Interviewer: The target is a bacterial FCP1 homology domain-containing protein, with this sequence: MLTTILSDFSRVIFNPKDKNYTGTLNGLYKELLEATTPFNFFDYFEFNEDILDLYSSLKDRYLINVFTTGTIQSAPEVRQKIGLIFDNIFSAEEYQLDKKQPEAYLFIAKKLNKGHAEIIYIDDEITNIQAAKKAGLAVILYQDFGQLKSQLAKILEQ

The starting design is a 64-residue minibinder: NPELDAKIEAIQAQINILVEQHVPYAEMEQNGEGDPDEVRAKGDSIFAQLVVLLDEKFAVRAQQ

Predicted starting complex, target first:
């Protein structure tokens, strides 16, 4: 029985406003911080509000968690936006985990005090999804909101 | 530090073995195959060993 949602952050919940930007969101944020001129955070970054609303709608039945690669989730603007939505926010960098390895997902399952079969993982990166599946998590390869909503509803009805 | 690197590699080799042992029970549990209680117990036993090795690996890395 699924009890727990674990979501990637970058390119799922959190995106660059510039749709042509192909680098990492952590890298962009670090570059902006190194500039001496203050910048307006939401000129460069945006949340997927539909996904945040979907996850928020599930909090009565499921624990809702983030497993991100880097540390941009520590930005004050991000903390303000999502601080009450997610039960836990884990950083692979902070735990020295590799999201392409199955044991990363077993470590997170341990931190959550959950069996691997209780967790569904959502990520846009196929290699991360393959690792999570090998660890025994249910998975959705994220493509867009409509696809996520449909597949998540189907899996959670089981 | 070559000594700590070698220790991490040895722990990783053990982790890799336990992950491969865990995979068939994870698949059986996802597919609803076998006795659910026995499949879960066997997977949890291997998972407990994995957690010990992951904690050890993290502790060794923290010394670097």
């Amino acid at each position: 029985m699924l009890t727990t949602i674990l979501s990637d952050f970058s390119r799922v919940i959190f995106n660059p406003k510039d749709k042509n930007y192909t680098g990492t969101l952590n890298g962009l944020y670090k570059e902006l911080l190194e500039a001496t001129t203050p910048f307006n955070f939401f000129d460069y970054f945006e949340f997927n509000e539909d996904i945040l609303d979907l996850y928020s709608s599930l909090k009565d039945r499921y624990l809702i968690n983030v497993f991100t690669t880097g540390t941009i989730q520590s930005a004050p603007e991000v903390r303000q936006k999502i601080g009450l939505i997610f039960d836990n926010i884990f950083s692979a960098e902070e735990y020295q985990l590799d999201k392409k390895q199955p044991e990363a997902y077993l470590f997170i399952a341990k931190k959550l005090n959950k069996g691997h079969a209780e967790i569904i993982y959502i990520d846009d990166e196929i290699t991360n999804i393959q690792a999570a599946k090998k660890a025994g998590l249910a998975v959705i390869l994220y493509q867009d909101f409509g696809q996520l909503k449909s597949q998540l509803a189907k899996i959670l009805e089981q | 530090n070559p000594e700590l690197d070698a220790k991490i590699e040895a722990i990783q080799a053990q982790i890799n073995i336990l992950v491969e042992q865990h995979v068939p029970y994870a698949e059986m549990e996802q597919n609803g195959e076998g006795d659910p209680d026995e499949v879960r117990a066997k997977g949890d036993s291997i998972f407990a060993q994995l957690v010990v090795l992951l904690d050890e690996k993290f502790a060794v890395r923290a010394q670097q």

What is the site like?

Designer: It is a largely helical surface. The target's Leu106 and Phe107 offer nonpolar side chains among the charged Glu103 and Lys110, with His116, Lys133 and Lys134 also in the region. The starting binder, built on two helices, has no reliable placement against it. All structures and binding effects here, however plausible, are computed rather than measured.

Interviewer: Characterise the outcome of arginine in place of the binder's Glu20.

Designer: Predicted binding is about the same. This reverses a charge on the first helix, but neither version settles into a convincing pose, so we keep the starting design.

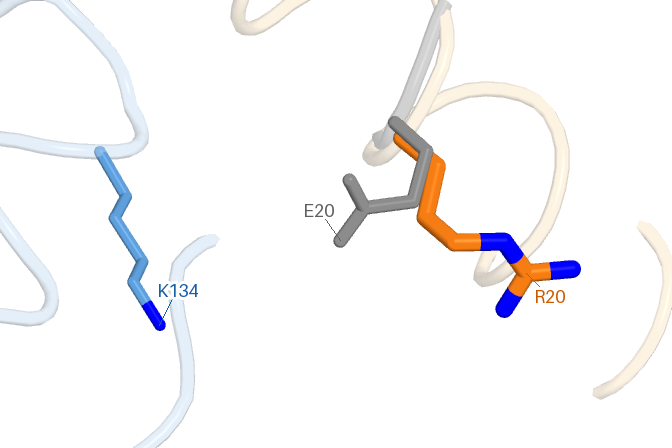
Arginine in place of Glu20, with the target's Lys134; close-ups show old side chains in gray, new ones in orange and target residues in blue. Each close-up shows one of several predicted models, with close polar atoms joined by dashes; the text goes by what most predictions agree on, which may be fewer bonds.

Interviewer: Is a variant with alanine in place of Val23 and lysine in place of Leu50 predicted to bind more strongly?

Designer: No, it appears to bind more weakly. Both mutations reduce hydrophobic character, but without a dependable pose I can't tie the loss to any contact.

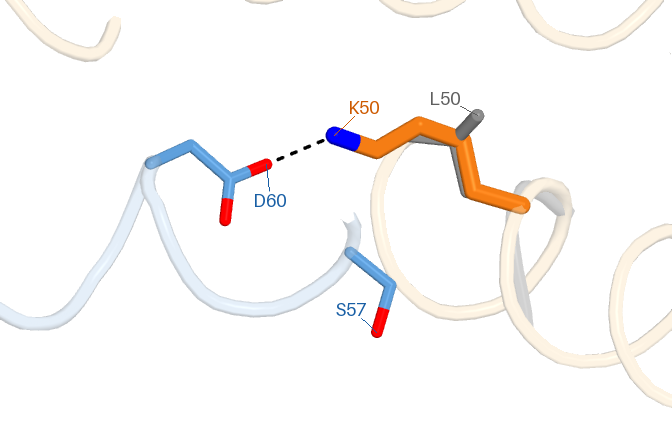
Lysine in place of Leu50, with the target's Ser57 and Asp60, the old binder overlaid on the new pose.

Interviewer: Is binding better with phenylalanine in place of Ile15 and alanine in place of Val51?

Designer: No, it's predicted to be worse. The first helix gains bulk and the second loses some. The placement stays uncertain, and the two effects can't be separated.

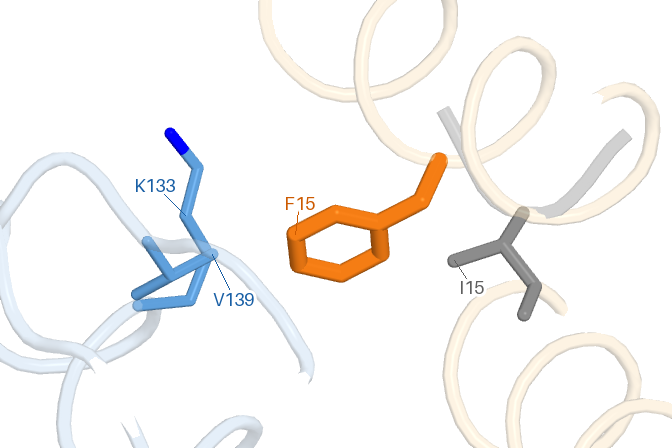
Phenylalanine in place of Ile15, with the target's Lys133 and Val139, the old binder overlaid on the new pose.

Interviewer: How would you describe aspartate in place of Val23, together with glutamate in place of Arg61?

Designer: Impaired binding is the prediction, again with no trustworthy pose. Both steps that remove Val23 fare worse, hinting that it is useful, though each includes another mutation.

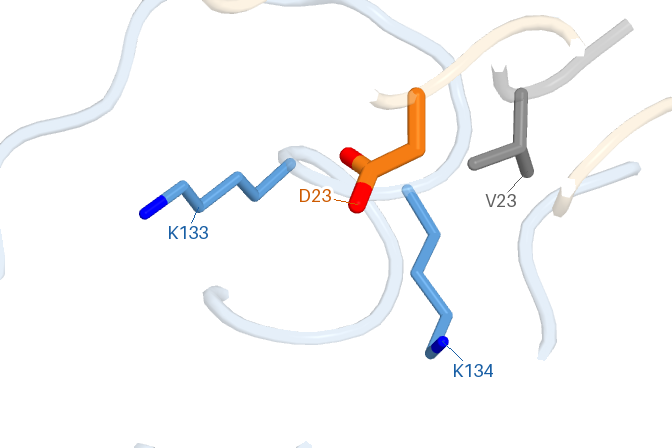
Aspartate in place of Val23, with the target's Lys133 and Lys134.

Interviewer: With glutamate in place of Gln12 and threonine in place of Gln30, is the binder predicted to hold more tightly?

Designer: No, it appears comparable. These polar swaps on the first helix leave the pose unresolved, and the starting design stays.

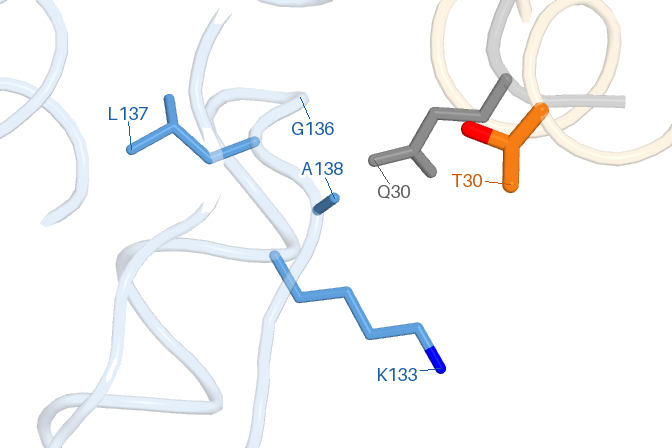
Threonine in place of Gln30, with the target's Lys133, Gly136, Leu137 and Ala138.

Interviewer: Is binding better with serine in place of Asp55, or not?

Designer: Not better; essentially unchanged in the prediction. The second helix loses a negative charge, but with no defined interface, that says little about the position.

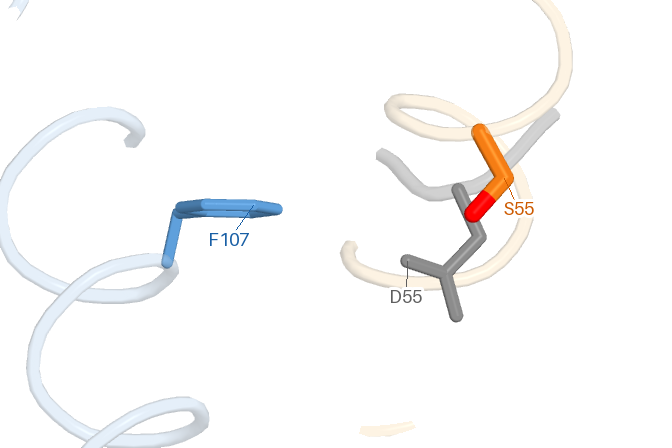
Serine in place of Asp55, with the target's Phe107.

Interviewer: Characterise phenylalanine in place of Leu54, combined with histidine in place of Phe58.

Designer: Predicted binding is greatly improved, and a credible pose emerges. The binder's Phe54 rests against the target's Glu103, Leu106, Phe107 and Lys110, while His58 makes no lasting contact. A broad ring plausibly suits those nonpolar residues and the carbon stems of the charged ones. Still, removing Phe58 could also matter, so the credit belongs to the pair. This becomes the best design so far.

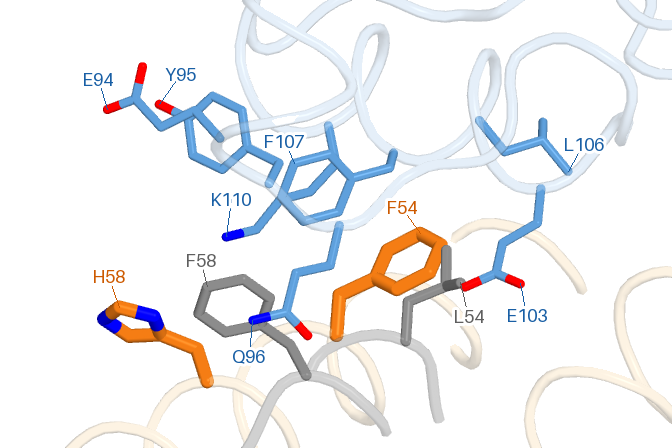
Phenylalanine in place of Leu54 and histidine in place of Phe58, with target residues including Glu103, Leu106, Phe107 and Lys110.

Interviewer: Building on that, is methionine in place of Lys57 predicted to strengthen binding?

Designer: No, it appears to weaken it. Lys57 just grazes the target's Glu103, and methionine has no stable contact. The binder's Arg61 also loses its hydrogen bond to the target's Gln96. A positive charge near Glu103 may help hold this end in position, so lysine stays.

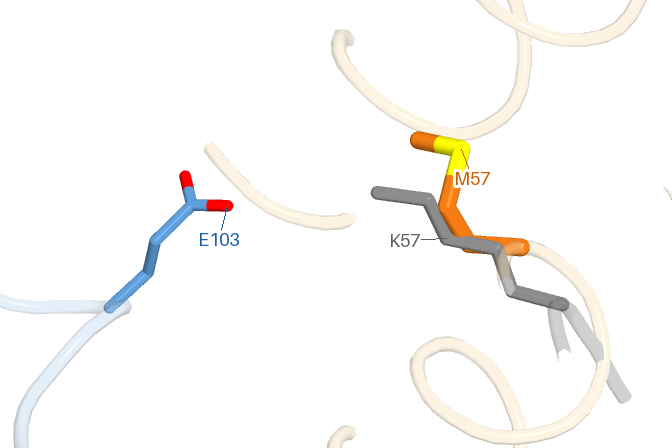
Methionine in place of Lys57, with the target's Glu103.

Interviewer: Is binding better with lysine in place of both Glu27 and Arg61?

Designer: No, it's predicted to be far worse, and the pose becomes unreliable. Glu27 has no persistent contact, whereas Arg61 lies against the target's Gln96 and hydrogen-bonds to it. Lysine may be unable to match arginine's reach and flat head, but the charge reversal at 27 could also be responsible.

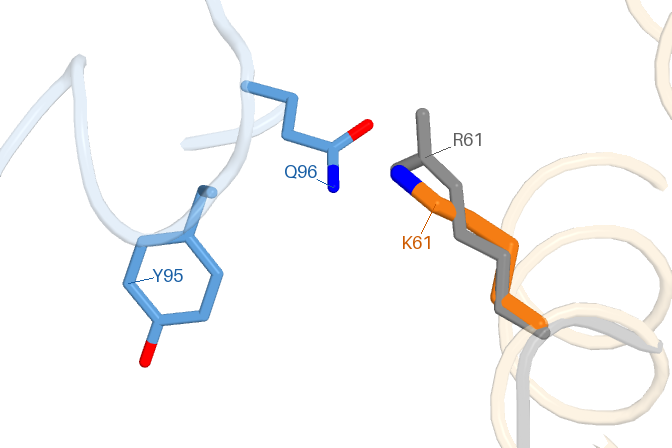
Lysine in place of Arg61, with the target's Tyr95 and Gln96, the variant overlaid on the earlier pose.

Interviewer: What is the outcome of glutamate in place of Asp55?

Designer: Severely impaired binding, by prediction. In the best design so far, Asp55 forms a salt bridge with the target's Lys110. Glutamate keeps the charge and adds just one carbon, yet the placement is no longer dependable. I infer that length matters in this pose. Serine's lack of effect comes from a binder with no settled pose to lose.

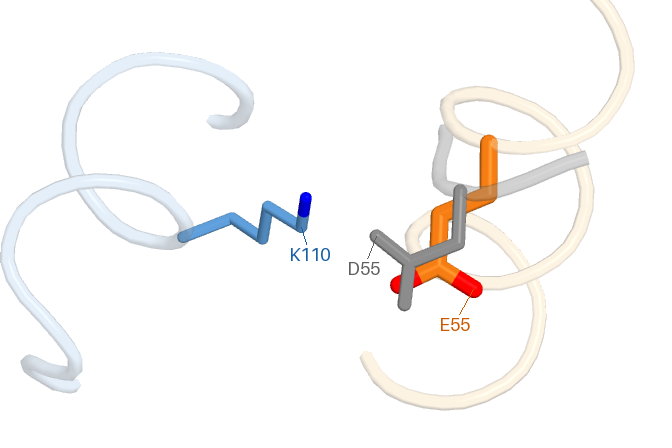
Glutamate in place of Asp55, with the target's Lys110.

Interviewer: Is the variant with glutamine in place of Ala26 predicted to bind more strongly?

Designer: No, it appears much weaker. Alanine brushes the target's Lys134, Ala135 and Gly136, where a helix runs into a loop. With glutamine no convincing pose remains, perhaps because there is little room for a longer side chain.

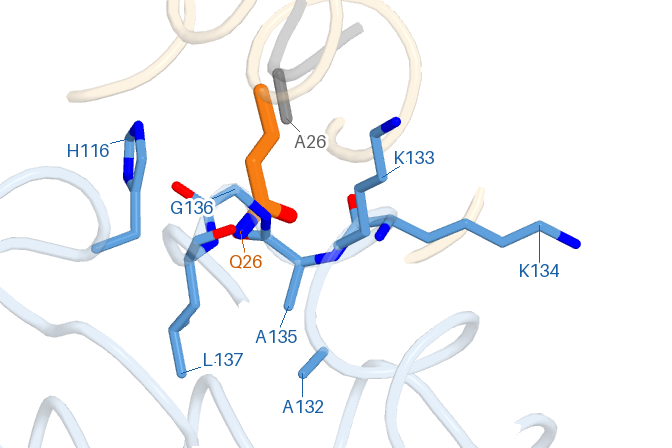
Glutamine in place of Ala26, with target residues including Lys134, Ala135 and Gly136, the variant overlaid on the earlier pose.

Interviewer: Is binding better with leucine in place of Gly43, or not?

Designer: Better, yes, according to the prediction. Glycine makes no sustained contact, while leucine reaches from the second helix to the target's His116. It probably buries more surface there, and leucine also favors a helix more than glycine does. We carry it forward.

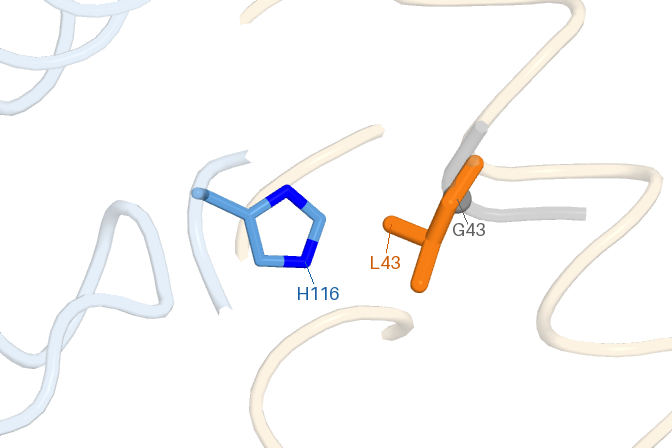
Leucine in place of Gly43, with the target's His116.

Interviewer: Characterise valine in place of His22 alongside tryptophan in place of Val51.

Designer: Predicted binding is badly impaired, with no reliable pose. His22 ordinarily nestles against the target's Leu106 and His116, and Val51 against its Lys110. Valine may be too short for the first job, or tryptophan too bulky for the second; this step can't distinguish them.

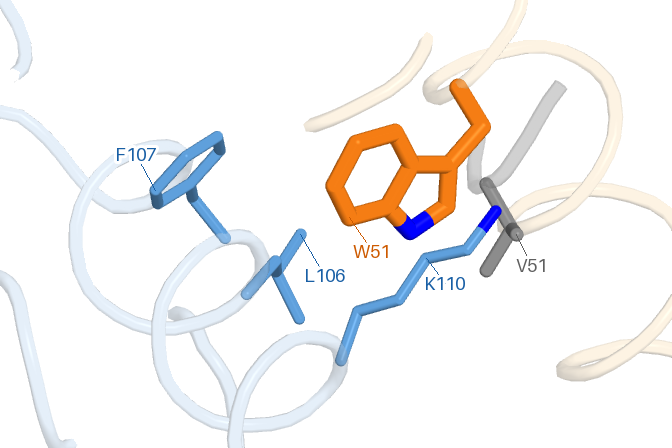
Tryptophan in place of Val51, with the target's Leu106, Phe107 and Lys110.

Interviewer: Is glycine in place of Pro24 predicted to give stronger binding?

Designer: Yes, it appears to. Neither residue touches the target consistently, so contacts don't explain the gain. Removing proline's rigid ring may let the first helix sit more comfortably. Gly24 joins the best design so far.

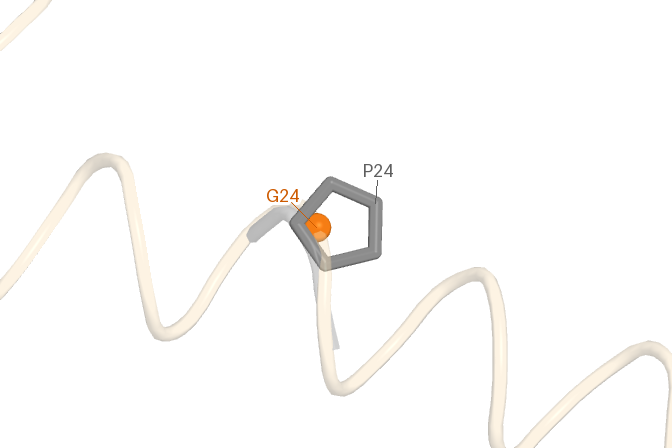
Glycine in place of Pro24, with no target residue close enough to be drawn.

Interviewer: Is binding better with isoleucine in place of Phe54 and tryptophan in place of Asp55?

Designer: No, it's predicted to be far worse. Of Phe54's partners, isoleucine retains only the target's Glu103, and tryptophan gives up the Lys110 salt bridge without finding a lasting contact. The binder shifts: its Gln12 hydrogen-bonds to the target's Gln101, its Val23 trades Pro102 and Lys134 for Ala135, and its His22 leaves His116. Losing the ring, the charge or both could explain that.

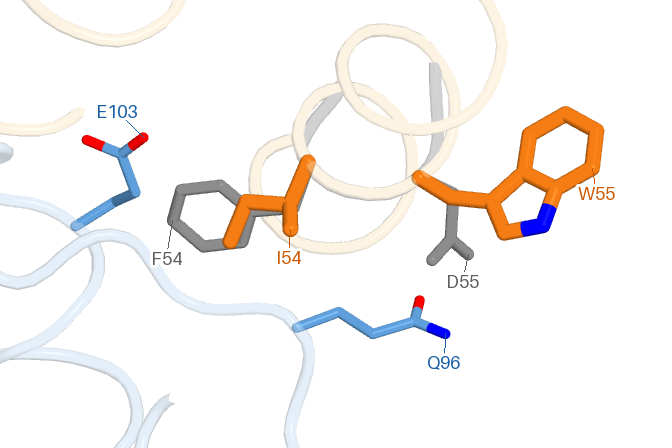
Isoleucine in place of Phe54 and tryptophan in place of Asp55, with the target's Gln96 and Glu103, the old binder overlaid on the new pose.

Interviewer: How would you characterise tryptophan in place of Phe54?

Designer: Predicted binding is roughly unchanged. Tryptophan covers the same target residues, Glu103, Leu106, Phe107 and Lys110, and adds a hydrogen bond to Glu103. That bond may only repay the cost of taking polar groups out of water. Phenylalanine stays.

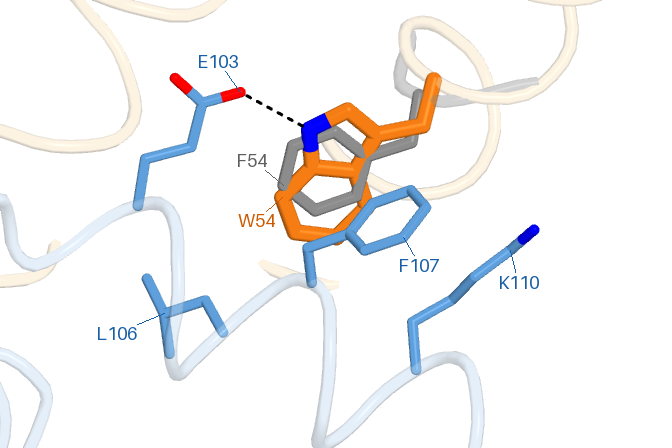
Tryptophan in place of Phe54, with the target's Glu103, Leu106, Phe107 and Lys110.

Interviewer: Which design is best overall?

Designer: The one carrying Gly24, Leu43, Phe54 and His58. It has a well-defined modelled interface and is predicted to bind far better than the start: NPELDAKIEAIQAQINILVEQHVGYAEMEQNGEGDPDEVRAKLDSIFAQLVVLFDEKHAVRAQQ

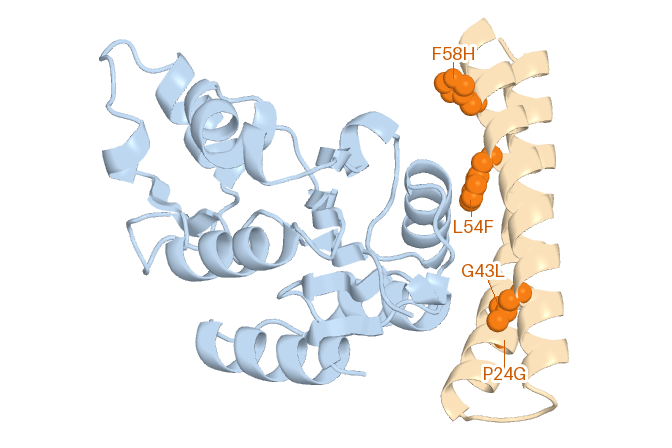
The final complex, with the target in pale blue, the binder in pale orange and side chains that differ from the start as orange spheres.

Interviewer: So what does this target want from a binder?

Designer: The predictions favor nonpolar coverage of the target helix running from Glu103 to Lys110. On the binder's second helix, that means an aromatic ring at 54, either phenylalanine or tryptophan, with Phe47 and Val51 alongside and Leu43 extending to the target's His116. From the first helix, Ile15 and Val19 meet the target's Glu103, His22 spans its Leu106 and His116, and Val23 contacts its Pro102 and Lys134.

Polar links complete the interface. The binder's Asp55 pairs with the target's Lys110, Arg61 with Gln96, Gln12 with Glu103 and Glu29 with His116. The binder's His22 and Gln30 hydrogen-bond to the target backbone at Ala135 and Lys133, respectively. Many of these roles rest on the modelled structure, with no single mutation to test them.

The predictions also favor keeping position 26 small, lysine at 57, and glycine over proline at 24. They argue against lengthening Asp55, even with its charge preserved, and against assuming that an extra hydrogen bond will improve predicted binding.